Side-chain swaps in a minibinder against a PepSY-like protein

The target is a putative beta-lactamase-inhibitor-like PepSY-like domain-containing protein from Bacteroidota.

Target sequence: MKKLTWLAAVLMTGSALTFMACDKDDPIETTTSYAELPQAGKKMIETHFGVNTVASVTRKNNADTDGSLYEVRLTSGIEIDLDKDGNWTDIDGNNQKLPDALIPSPILSYVTKQYPAPLFIEGIDKEPYGYQIDLSNELDLKFNTEGAFIGLDD

Starting binder sequence: MSIIELAEKVENFLFRLERKARKMPRLPKKMIRRIARKFNRIASKLEERAEEGDEDAAEILEIMQEEFEDFLEKGEVKLSRIREVLERLQ

Folding the sequences together gives this model.
């Protein structure tokens, strides 16, 4: 109990990251509103998750190395990172299945064949090599830009 | 979700963490944040079960916490303890 509370607090402040590999240029984050999101981001969220689904928005003063400028938390607990133009860079389902429409078709086909129900895709990241897929059993899969499987993320 | 399935999730999490530890010291901040989110999700489920009196959940939670702390502090992860628990539960 006490150790878990300490670890959660340290992770929220970022202090635990200083022992691994901490980027001292990390951006300052401030809470903002849905209205400040780029229109493309609003449309994407409304299309795939519905209207009035955003619980909070955090904006960084500078984009992360992946271009992420906004962190959106939905009322469902799903988290979406958006770049300055409103394009998603990371979607974390938080133990929830992501809509199939968000997953490139070749990736969806591979995953459903090789990792059938009850497993599901709970996360997707855009990476320089292509995509990383997070499965509900905590395995991570890597795919290239054409959607071909590269291997497990090590 | 059964306690065995939770123990398997922890073993998968720690296995992948051990593989990442071999790439130390340079993990991207985004990757570390994603790892921490996964840790917290699993830990929350185990904590709920432990508060309800599940002693196996409490043991699994302690193992995961200690191995994650070792990862963050020393870049080291050991799988022997979680695998021993899995063997006992089966």
């Amino acid at each position: 109990m006490k150790k878990l509370t300490w670890l959660a607090a340290v992770l929220m402040t970022g202090s635990a990251l200083t022992f691994m590999a901490c980027d001292k240029d990390d951006p300052i984050e401030t809470t903002t509103s849905y209205a400040e999101l780029p229109q493309a981001g609003k449309k994407m969220i409304e299309t795939h998750f519905g209207v009035n689904t955003v619980a909070s928005v955090t904006r960084k003063n500078n984009a992360d190395t992946d271009g992420s400028l906004y962190e959106v938390r939905l009322t469902s607990g799903i988290e979406i990172d958006l770049d300055k133009d409103g394009n998603w860079t990371d979607i974390d389902g938080n133990n929830q299945k992501l809509p199939d429409a968000l997953i490139p078709s070749p990736i969806l086909s591979y995953v459903t064949k090789q990792y059938p129900a009850p497993l599901f895709i709970e996360g997707i990241d855009k990476e320089p090599y292509g995509y990383q897929i997070d499965l509900s059993n905590e395995l991570d899969l890597k795919f290239n830009t054409e959607g071909a499987f590269i291997g497990l993320d090590d | 979700m059964s306690i065995i399935e939770l123990a398997e999730k922890v073993e998968n999490f720690l296995f992948r963490l051990e593989r990442k530890a071999r790439k130390m010291p340079r993990l991207p901040k985004k990757m570390i944040r994603r790892i921490a989110r996964k840790f917290n999700r699993i830990a929350s489920k185990l904590e709920e079960r432990a508060e309800e009196g599940d002693e196996d959940a409490a043991e699994i939670l302690e193992i995961m916490q200690e191995e994650f702390e070792d990862f963050l502090e020393k870049g080291e992860v050991k799988l022997s303890r979680i695998r021993e628990v899995l063997e006992r539960l089966q």

Every structure here is computed, and every verdict on binding is a prediction from scoring a modelled interface, with nothing measured.

1. Q: The starting binder has no reliable placement on the target, so Lys29, in its second helix, has no assignable partners. How does Lys29Pro fare? A: It is predicted to be tolerated, and the starting design remains the incumbent. The placement is still uncertain, so contacts explain nothing.

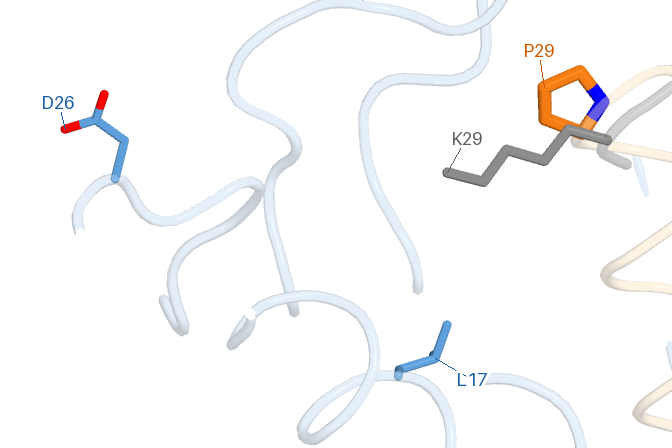
Binder Lys29Pro near target Leu17 and Asp26, with the old side chain gray, the new one orange and target residues blue. Dashes in these pictures mark polar contacts in a single prediction; a bond that most other predictions lack is treated as absent in the text.

2. Q: Binder Arg41, on the same helix, also lacks defined contacts. What does Arg41Lys do? A: The variant is about level with the incumbent, which stays. Exchanging one positive side chain for another leaves the docking unresolved.

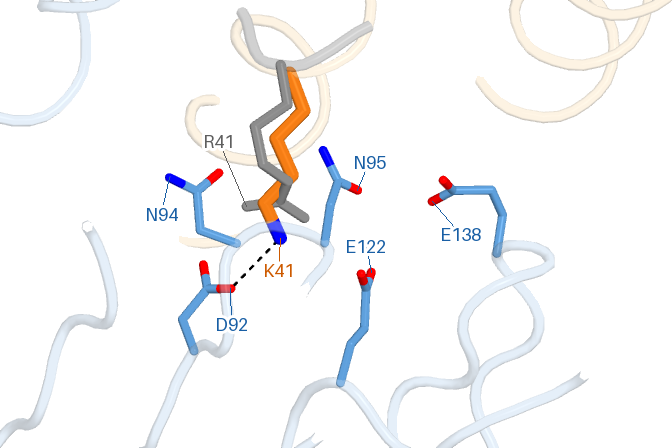
Binder Arg41Lys with target Asp92, Glu122 and Glu138.

3. Q: Lys23, in the binder's first helix, has no dependable partner either. Does Lys23Tyr matter? A: The score hardly moves, and the swap is dropped. The aromatic ring brings no settled binding mode.

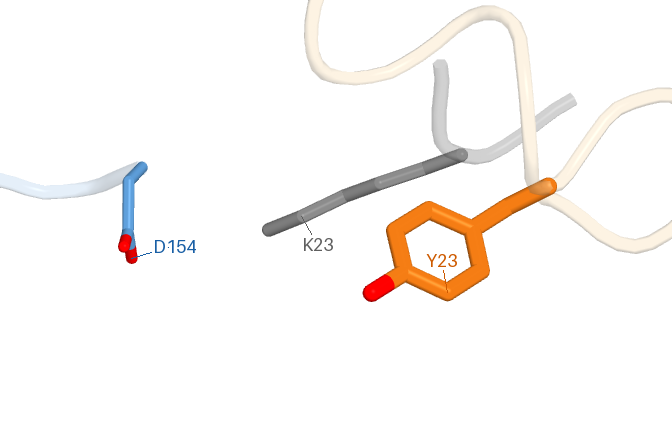
Binder Lys23Tyr with target Asp154.

4. Q: What follows from Lys38Arg, at another second-helix binder position with unresolved contacts? A: The swap is predicted to be tolerated but is not kept. Arg38 rests against target Asp134 and forms salt bridges with it and Asp140, yet these plausible pairings yield no clear gain.

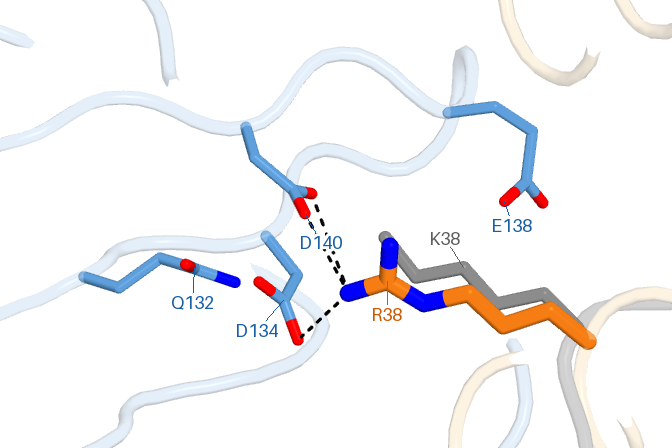
Binder Lys38Arg with target Asp134, Glu138 and Asp140.

5. Q: Binder Ile32, in the second helix, has no trustworthy contacts. How does Ile32Arg compare? A: This variant is superior by the score and becomes the incumbent. Arg32 lies against target Phe19, hydrogen-bonds to its backbone and forms a salt bridge with target Asp26. Arginine probably helps locate the binder by combining packing with polar bonds that isoleucine's side chain cannot make.

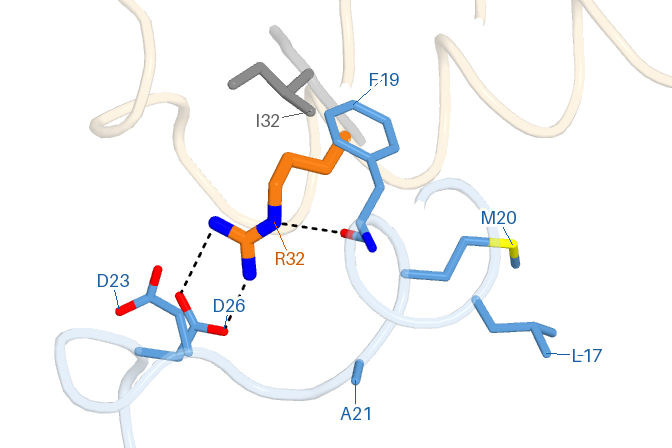
Binder Ile32Arg with target Phe19, Met20 and Asp26.

6. Q: Gln65, in the binder's third helix, leans on target Trp6. What is the effect of Gln65Glu? A: The result is essentially a tie, so Gln65 stays. Glu65 still meets Trp6, perhaps because its shape is similar. Binder Phe39 and Asn40 gain contacts with target Trp6 and Leu7, respectively, without evident benefit.

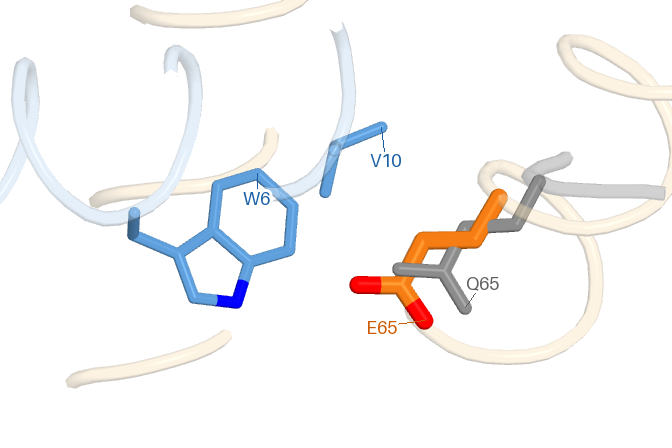
Binder Gln65Glu with target Trp6 and Val10.

7. Q: Binder Arg16, in the first helix, touches target Asp140 and forms salt bridges with it and Asp153. How does Arg16Ser fare? A: It is predicted to be highly advantageous and is carried forward. Ser16 hydrogen-bonds to both aspartates, while binder Arg19 reaches Asp153 and binder Lys20 pairs with Asp140. The smaller residue may let its neighbours approach this acidic patch, outweighing salt bridges lost by binder Arg34 and Lys38.

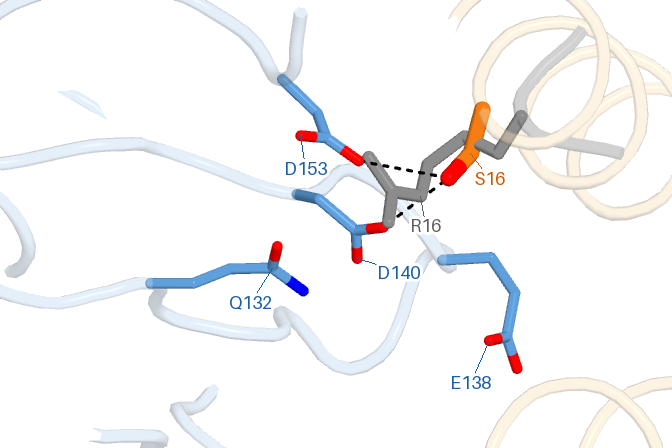
Binder Arg16Ser with target Asp140 and Asp153.

8. Q: In this incumbent, binder Gln65 makes no consistent target contact. What does Gln65Ala do? A: Alanine is predicted to be tolerated, and the incumbent stands. Ala65 finds no lasting partner either, which probably explains the indifference despite some changed contacts elsewhere.

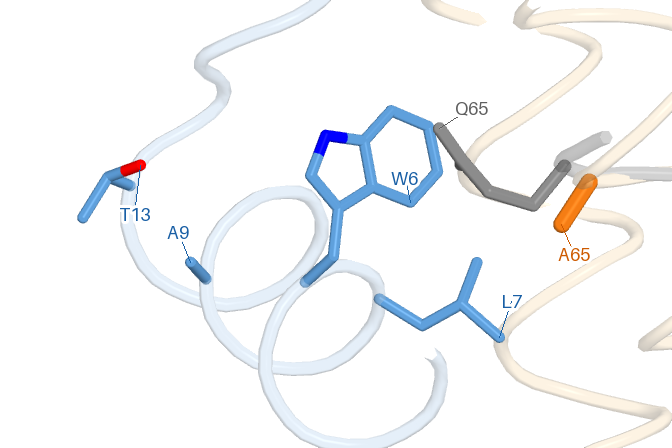
Binder Gln65Ala with target Trp6, Leu7, Ala9 and Thr13.

9. Q: Binder Lys9, in the first helix, hydrogen-bonds to the backbone of target Ser136 and lies along Asn137 and Glu138. What comes of Lys9Ile? A: Superior by the score, this variant takes over as incumbent. Ile9 gives up the hydrogen bond but keeps both packing partners. The binder repositions: its Met1, Arg26 and Arg33 gain contacts with target Asn137, Asp23 and Glu71, respectively, while its Asn12 leaves target residues 137 to 139. The gain may reflect this rearrangement as much as isoleucine's own fit.

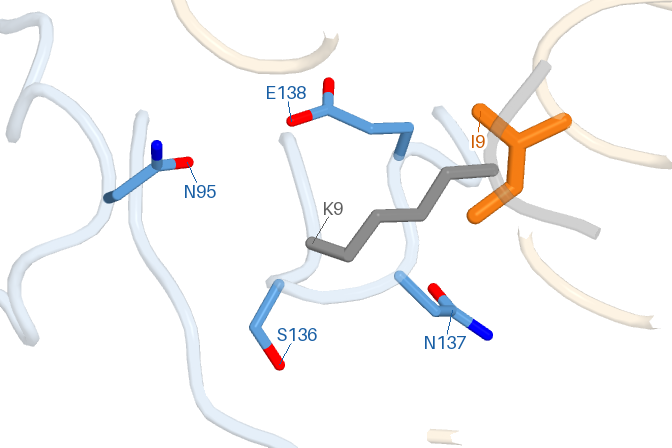
Binder Lys9Ile with target Ser136, Asn137 and Glu138.

10. Q: Binder Ile42, in the second helix, sits against target Glu138. How does Ile42Val compare? A: The swap is predicted to be damaging and is discarded. Val42 still touches Glu138, but the binder moves, regaining its Asn12 contacts and losing salt bridges from its Arg26 and Lys30 to target Asp23 and Glu127. Isoleucine's extra carbon may support the incumbent's orientation.

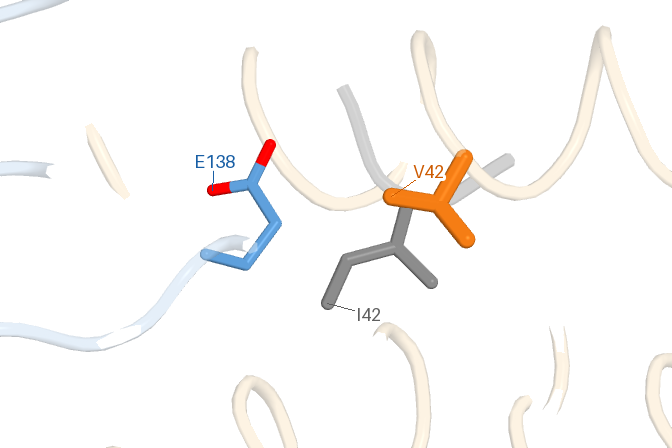
Binder Ile42Val with target Glu138.

11. Q: Binder Arg32 engages target Phe19 and Asp26. What happens with Arg32Lys? A: By the score the variant is inferior, so arginine stays. Lys32 only rests on target Met20, lacking the backbone hydrogen bond and the salt bridge, and the binder shifts. Positive charge alone seems insufficient here, whereas arginine's branched guanidinium group can serve two partners at once.

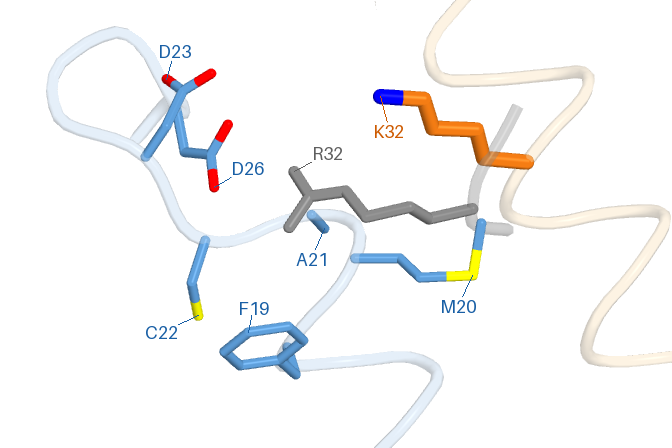
Binder Arg32Lys with target Phe19, Met20 and Asp26.

12. Q: Binder Lys29 now touches target Asp26 and forms a salt bridge with target Glu29. What does Lys29Gln do? A: It is predicted to be damaging and is not adopted. Gln29 keeps the Asp26 contact, but the salt bridge disappears and the binder resettles. Lost charge pairing is the likely cost, one that the earlier proline swap could not reveal in a binder lacking a defined placement.

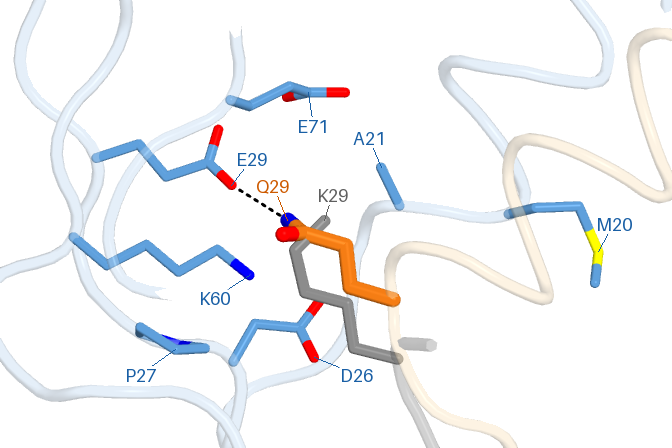
Binder Lys29Gln with target Asp26 and Glu29.

13. Q: Binder Arg34, in the second helix, forms salt bridges with target Asp125 and Glu127. How does Arg34Glu fare? A: The variant is far inferior by the score, and Arg34 is retained. Glu34 sits near the negative charges of target Asp125 and Asp134. The binder moves, and its Arg37 loses a salt bridge to target Asp81. Replacing attraction with repulsion probably accounts for the large penalty.

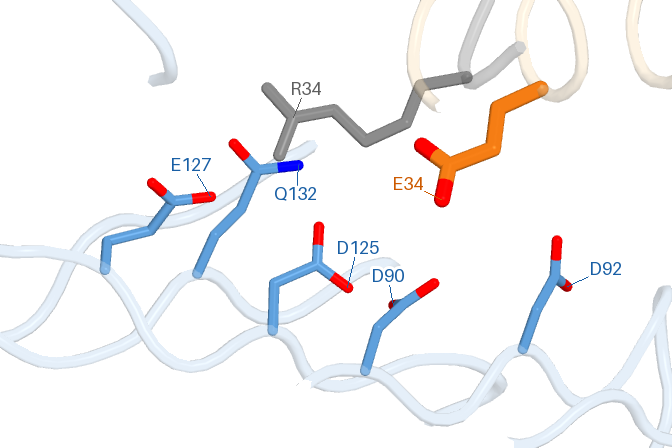
Binder Arg34Glu with target Asp125 and Glu127.

14. Q: Binder Gln65 touches target Trp6 again in the present incumbent. What is the effect of Gln65Leu? A: Leucine is predicted to be damaging, so glutamine remains. Leu65 holds no stable contact, and in the altered placement binder Leu27 leaves target Phe19. Alanine also lacks a partner yet is tolerated in an earlier background, so local contacts do not fully explain this result.

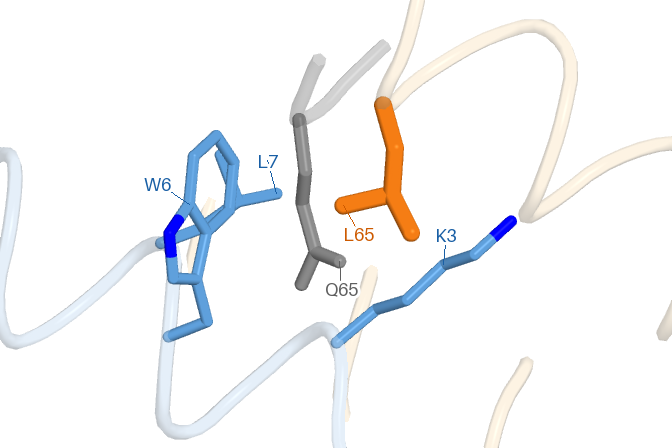
Binder Gln65Leu with target Lys3, Trp6 and Leu7.

15. Q: How does Lys29His compare, replacing the binder lysine that meets target Asp26 and Glu29? A: It proves inferior by the score and is set aside. His29 hydrogen-bonds to target Glu29 but leaves Asp26, and the binder shifts. Shorter and mostly uncharged, histidine probably shares glutamine's inability to replace the salt bridge.

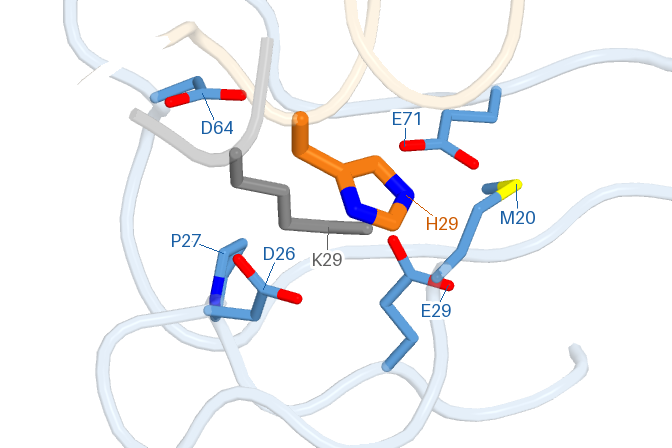
Binder Lys29His with target Asp26 and Glu29.

16. Q: Leu27, in a binder loop, lies against target Phe19. What follows from Leu27Pro? A: The swap is predicted to be tolerated, leaving the incumbent in place. Pro27 still meets Phe19, suggesting that either nonpolar side chain serves. The binder shifts, regaining Asn12 contacts and losing its Met1 contact as in several inferior variants, so that exchange alone is unlikely to explain their losses.

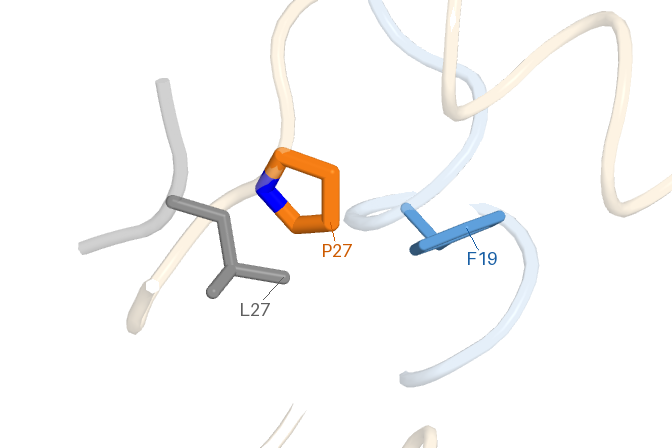
Binder Leu27Pro with target Phe19.

The best design overall carries Lys9Ile, Arg16Ser and Ile32Arg. It is far superior to the start by the score, and its interface is predicted with confidence.

Final binder sequence: MSIIELAEIVENFLFSLERKARKMPRLPKKMRRRIARKFNRIASKLEERAEEGDEDAAEILEIMQEEFEDFLEKGEVKLSRIREVLERLQ

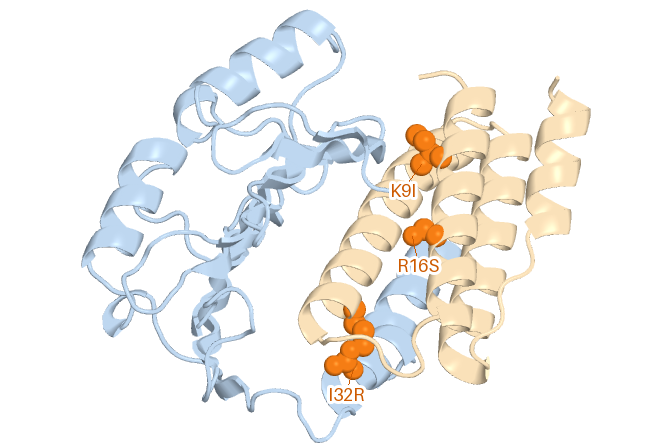
The final complex, with the target pale blue, the binder pale orange and the side chains changed from the start as orange spheres.

The predictions favor a positively charged second helix facing the target's acidic surface. Binder Lys29 pairs with target Glu29, and binder Arg34 with target Asp125 and Glu127. Position 32 does best with arginine, which links the backbone of target Phe19 to Asp26. Binder Lys30, Arg33, Arg37, Lys38, Arg41 and Lys45 add further salt bridges, though none is tested in the final setting.

On the binder's first helix, the predictions favor a small polar serine at 16, even beside target aspartates, and isoleucine at 9, against target Asn137 and Glu138. Elsewhere they prefer isoleucine to valine at binder position 42 and accept leucine or proline at 27, beside target Phe19. They argue against neutralizing binder position 29, using lysine at 32, placing leucine at 65 and, above all, reversing the charge at 34.